# Substitutions in a minibinder against an NlpC/P60 domain

The target was an NlpC/P60 domain-containing protein from Pseudomonadota.

Target sequence: MRSSILAIFLSLSCLATAPCQADQVAEDFHTVRQQLADEPSLLERTGESAEKAAERALAFIGIRYRRGGSSPETGFDCSGLVNHVFKSVGTVLPRTAREMSHRGETVHKDELQPGDLVFFNTMRRAFSHVGIYLGNQQFVHAPASGGKVRIDDLREKYWGKRYNGARRIDGI

Starting binder sequence: QRLEHLSRAQKRARMIAILRYLLRHPDADDDDDADDQLARRLALGREFLSLYKQLPPDDMAAINAEAERQ

All structures and effects described here came from computation, and none was measured by experiment.

## Trial 1: Leucine 19 to proline

Changing leucine 19 to proline was predicted to weaken binding greatly. Leu19, in the binder's first helix, had rested against target Ile151, whereas the variant could not be placed reliably on the target. Proline lacks the amide hydrogen that a helix needs, so it probably disturbed the fold.

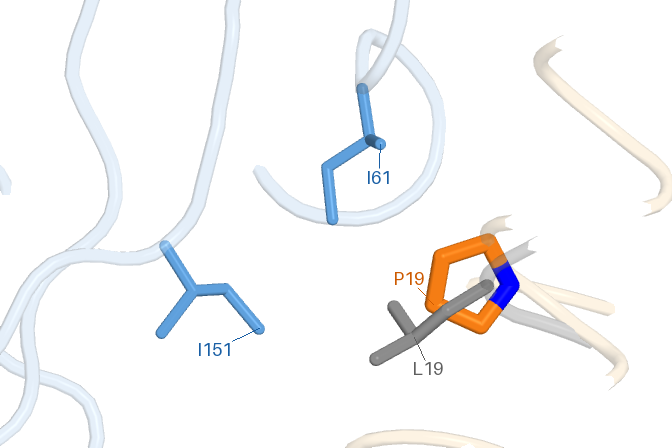
Leucine 19 to proline, overlaid on the parent pose, with the old side chain gray, the new one orange, and target Ile61 and Ile151 blue. In every panel, a dashed line is a polar contact in that particular model; the discussion ignores those that don't recur across predictions.

## Trial 2: Leucine 38 to lysine

Substituting leucine 38 to lysine made no real difference to predicted affinity. This second-helix position lost its contact with target Phe60, and binder Leu19 left target Ile151. A new salt bridge from binder Arg46 to target Glu55 may have compensated.

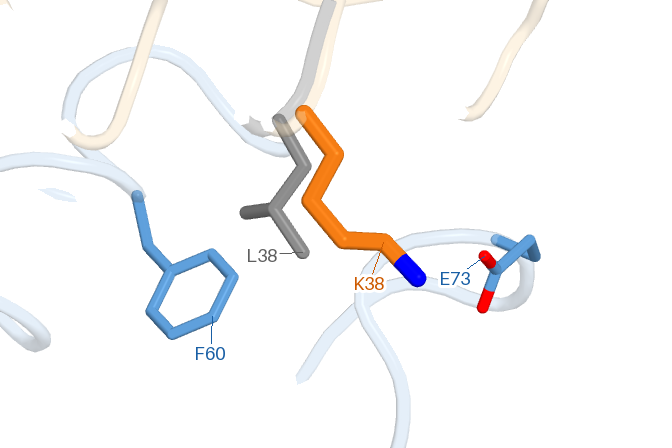
Leucine 38 to lysine, with target Phe60 and Glu73.

## Trial 3: Phenylalanine 48 to serine

Against the parent sequence, phenylalanine 48 to serine left modelled binding about the same. The ring had reached from the second helix to target Leu58 and Ile151. Serine only grazed Leu58, the binder shifted, and its Asn64 lost a hydrogen bond to the target backbone. These losses did not explain the neutral result, and Phe48 was retained.

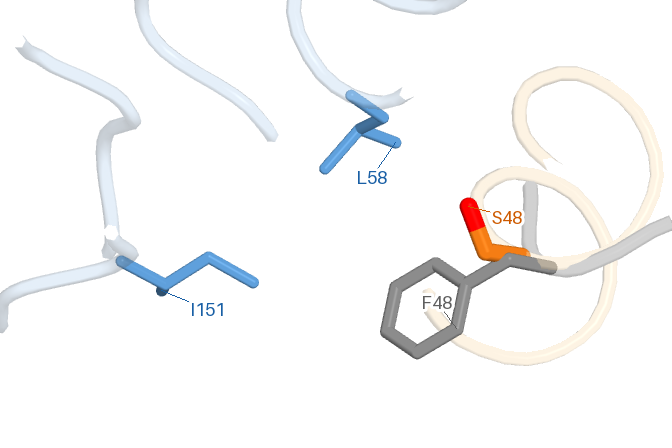
Phenylalanine 48 to serine, with target Leu58 and Ile151.

## Trial 4: Glycine 45 to alanine

With glycine 45 to alanine, predicted binding improved. Glycine, in the second helix, had scarcely reached target Glu55 and Leu58; alanine fitted against both and against Ala59. Binder Arg46 also gained a salt bridge to target Glu55. The methyl group probably filled a small gap, and alanine's preference for helices may have helped. This variant became the parent sequence.

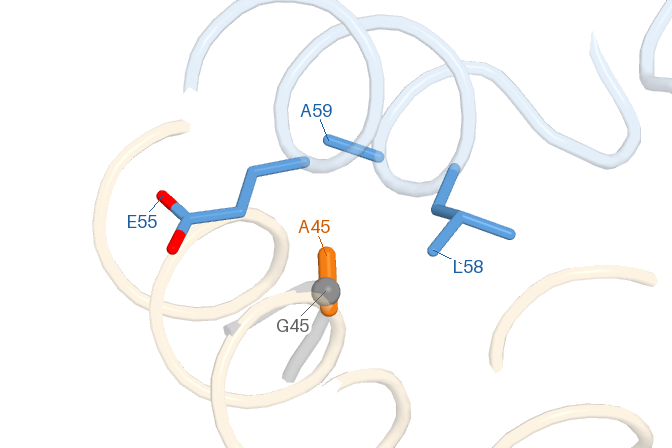
Glycine 45 to alanine, with target Glu55, Leu58 and Ala59.

## Trial 5: Asparagine 64 to methionine

Computed binding strength was higher for asparagine 64 to methionine than for the parent sequence. This third-helix position gave up a hydrogen bond to the backbone of target Ile151, but now lay against Arg150 as well as Ile151, a surface that may suit a long nonpolar chain. In the binder's preceding loop, Pro56 met target Asn136, and the Pro57 backbone formed a hydrogen bond to it. Met64 was carried forward with Ala45.

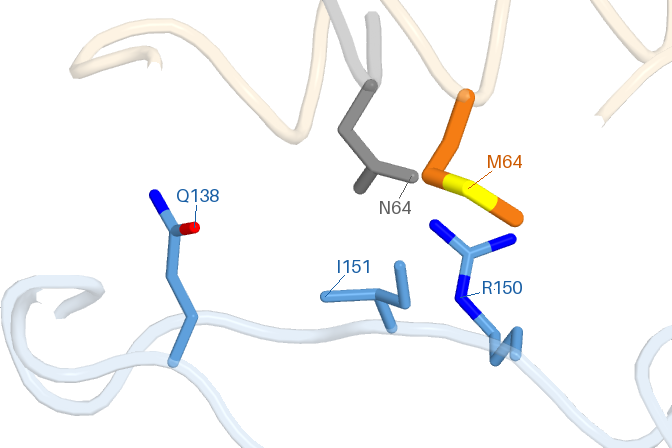
Asparagine 64 to methionine, with target Gln138, Arg150 and Ile151.

## Trial 6: Leucine 49 to phenylalanine

Changing leucine 49 to phenylalanine was predicted to leave binding essentially unchanged. The ring kept this second-helix position's contacts with target Glu51, Glu55 and Leu58 and added Pro114, but binder Ala45 lost touch with target Glu55. Gain and loss may have cancelled, and Leu49 stayed.

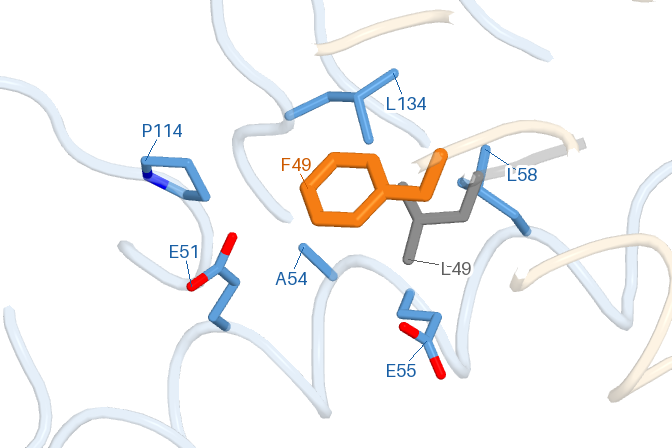
Leucine 49 to phenylalanine, with target residues including Glu51, Glu55, Leu58 and Pro114.

## Trial 7: Proline 57 to alanine

Proline 57 to alanine brought a loss in predicted affinity. The backbone of this loop proline had formed hydrogen bonds to target Asn136 and Gln138, whereas alanine merely brushed Asn136. Binder Pro56 and Asp58 also lost their hold on Asn136, suggesting that proline's rigidity had positioned the whole loop.

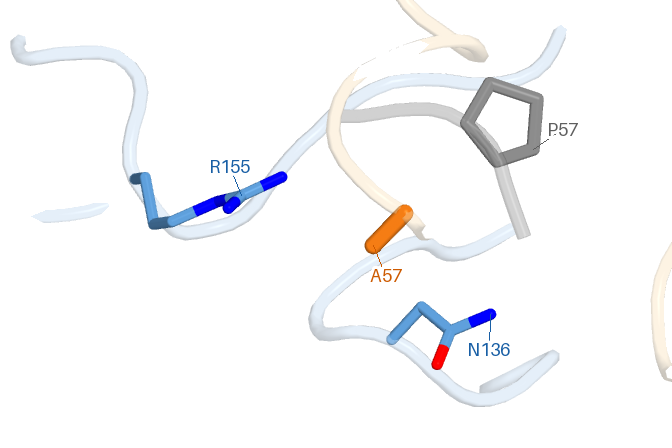
Proline 57 to alanine, with target Asn136 and Arg155.

## Trial 8: Methionine 64 to valine

Against the parent sequence, methionine 64 to valine was predicted to give a poorer binder. Valine touched target Ile151 but not Arg150, and binder Pro57 lost its backbone hydrogen bonds to the target. A nonpolar side chain apparently needed length here as well.

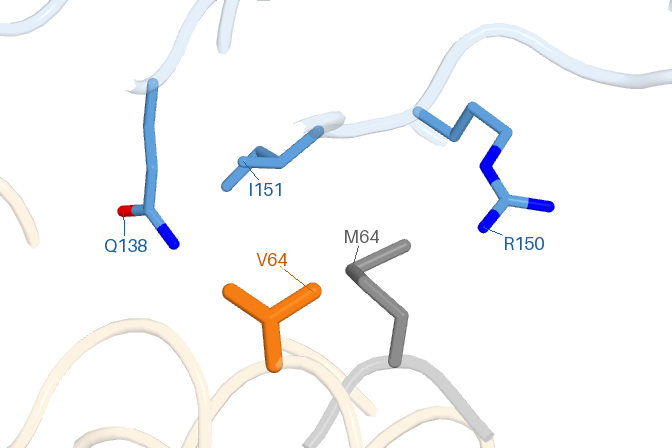
Methionine 64 to valine, with target Gln138, Arg150 and Ile151.

## Trial 9: Methionine 64 to aspartate

With methionine 64 to aspartate, modelled binding worsened. Aspartate hardly reached target Ile151 and formed no salt bridge with Arg150, despite their opposite charges. Binder Pro56 and Pro57 again lost their earlier interactions with target Asn136. Like valine, aspartate was probably too short to replace methionine.

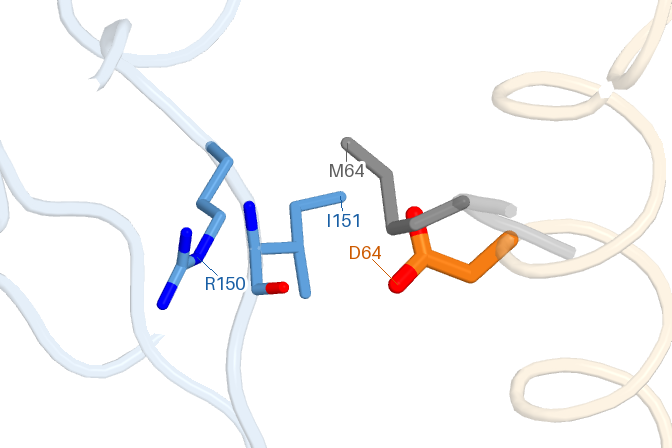
Methionine 64 to aspartate, with target Arg150 and Ile151.

## Trial 10: Proline 26 to serine

Computed binding strength for proline 26 to serine was level with that of the parent sequence. In the loop after the binder's first helix, serine preserved the contact with target Ile63 and added Gly62. The proline ring seemed dispensable, but the substitution was not adopted.

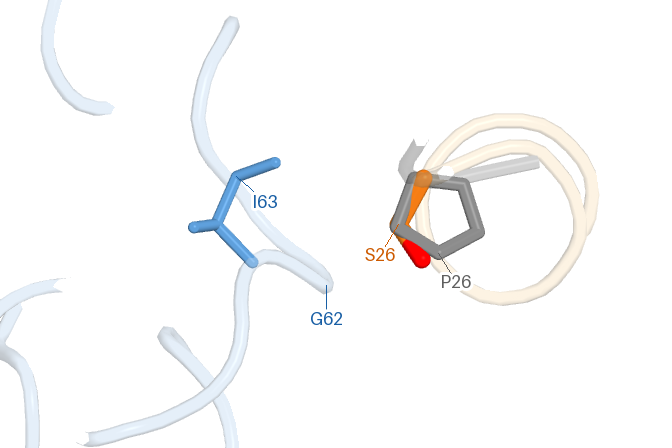
Proline 26 to serine, with target Gly62 and Ile63.

## Trial 11: Proline 26 to glutamate

Changing proline 26 to glutamate was predicted to leave binding much as it was. Glutamate found no lasting partner, but its neighbours may have compensated: binder His25 met target Ile63, binder Asp27 formed a salt bridge with target Arg64, and the backbone of binder Leu23 hydrogen-bonded to target Lys148. The parent sequence was kept.

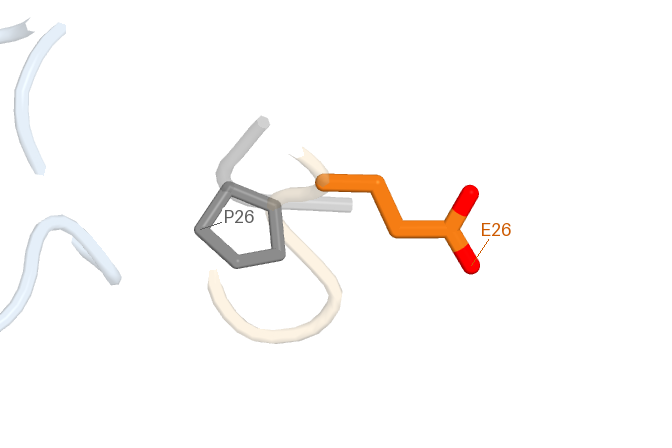
Proline 26 to glutamate, with the parent overlaid on the new pose and no target residue near enough to draw.

## Trial 12: Leucine 38 to methionine

Leucine 38 to methionine made no real difference to expected affinity. Methionine leaned on target Phe60 as leucine had, and was not carried forward. Since lysine had also been tolerated, this contact probably contributed little.

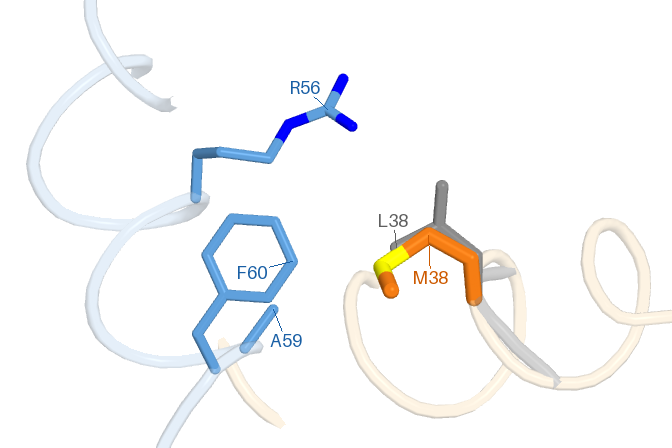
Leucine 38 to methionine, with target Arg56, Ala59 and Phe60.

## Trial 13: Glutamate 68 to lysine

Relative to the parent sequence, glutamate 68 to lysine was predicted to yield a weaker binder. Glu68, in the third helix, had formed a salt bridge with target Arg150. Lysine made no stable contact, plausibly because it shared arginine's positive charge. The hydrogen bond from binder Pro57 to target Asn136 also disappeared.

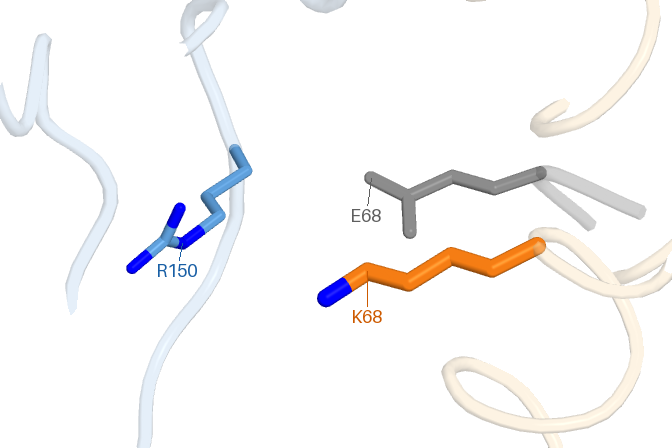
Glutamate 68 to lysine, with target Arg150.

## Trial 14: Tyrosine 52 to methionine

With tyrosine 52 to methionine, predicted binding declined. The second-helix tyrosine had covered target Leu134, Gly135 and Gln138, hydrogen-bonding to Gln138 and the Gly135 backbone. Methionine covered similar ground and gained a backbone hydrogen bond to target Asn136, but the bonds made by binder Tyr52 and Pro57 were lost. Surface contact alone apparently could not replace the hydroxyl-bearing ring.

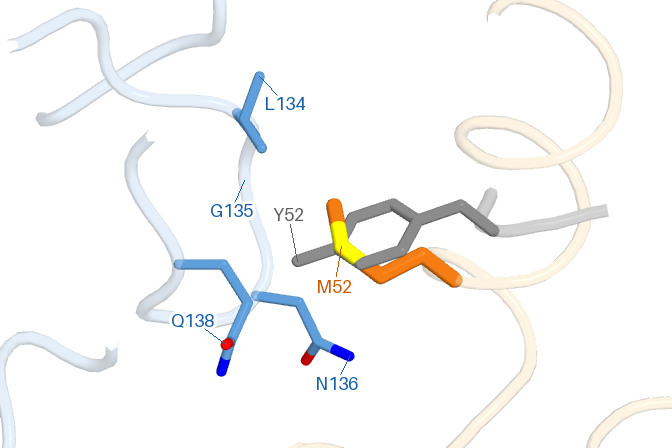
Tyrosine 52 to methionine, with target Leu134, Gly135, Asn136 and Gln138.

## Trial 15: Arginine 46 to lysine

Modelled binding strength for arginine 46 to lysine roughly matched that of the parent sequence. Lysine, in the second helix, still touched target Glu55, but lost both the salt bridge to it and arginine's close approach to the positive target Lys52. Losing an attraction and a repulsion together may have evened out, and Arg46 remained.

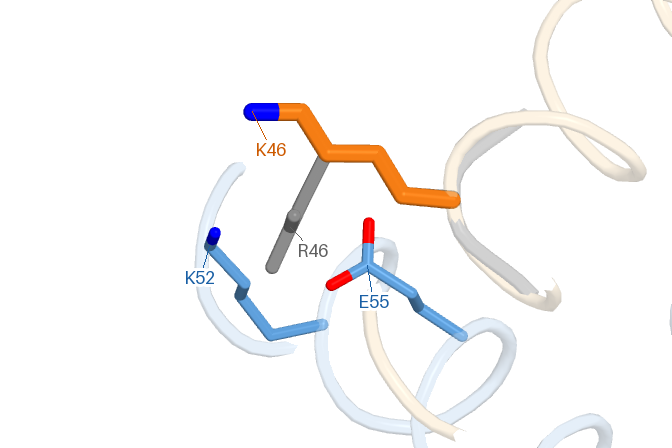
Arginine 46 to lysine, with target Lys52 and Glu55.

## Trial 16: Alanine 61 to tyrosine

Changing alanine 61 to tyrosine was predicted to weaken binding. Both side chains only skimmed target Glu156 from the third helix, so direct contacts did not explain the result. The bulky ring may have disturbed the nearby binder loop, where Pro56 lost its contact with target Asn136 and Pro57 its hydrogen bond to that residue.

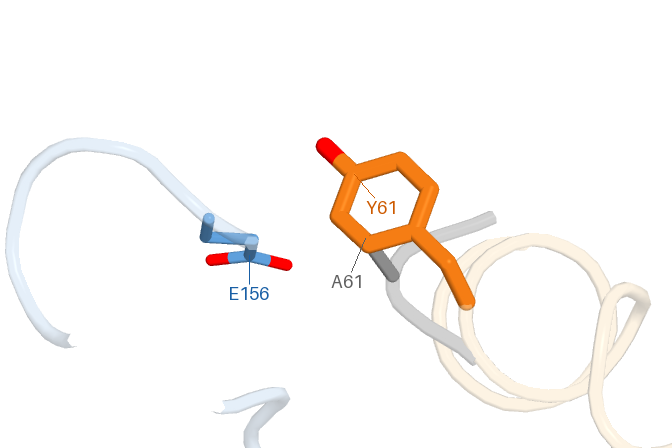
Alanine 61 to tyrosine, with target Glu156.

## The final design

The best design combined glycine 45 to alanine with asparagine 64 to methionine. It was predicted to bind far better than the starting sequence, through a confidently modelled interface.

Final binder sequence: QRLEHLSRAQKRARMIAILRYLLRHPDADDDDDADDQLARRLALAREFLSLYKQLPPDDMAAIMAEAERQ

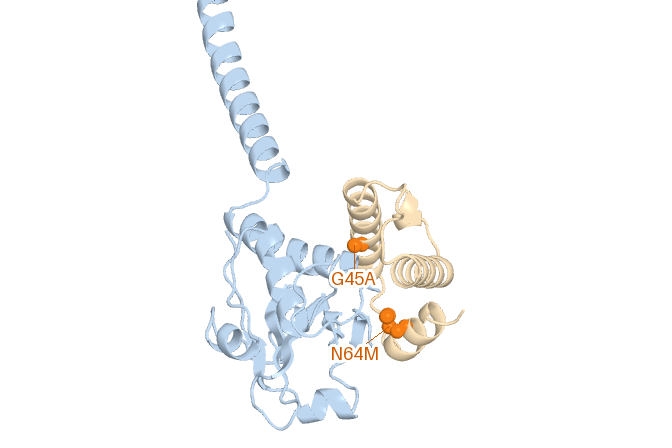
The final complex, with the target pale blue, the binder pale orange, and the substituted side chains of Ala45 and Met64 as orange spheres.

## What the target wanted from a binder

The predictions favored a small nonpolar alanine at binder position 45, against target Glu55, Leu58 and Ala59, and a long methionine at 64, across target Arg150 and Ile151. They also favored an acidic residue at 68 to pair with target Arg150, a hydrogen-bonding tyrosine at 52 for target Gly135 and Gln138, and proline at 57. Every variant predicted to weaken the Met64 parent had lost the backbone hydrogen bond from position 57 to target Asn136, which suggested that this loop's placement mattered.

Binder positions 26, 38, 46, 48 and 49 tolerated the substitutions tried, although all touched the target. The predictions disfavored proline in the helix at 19, short side chains at 64, a bulky ring at 61 and a positive charge at 68.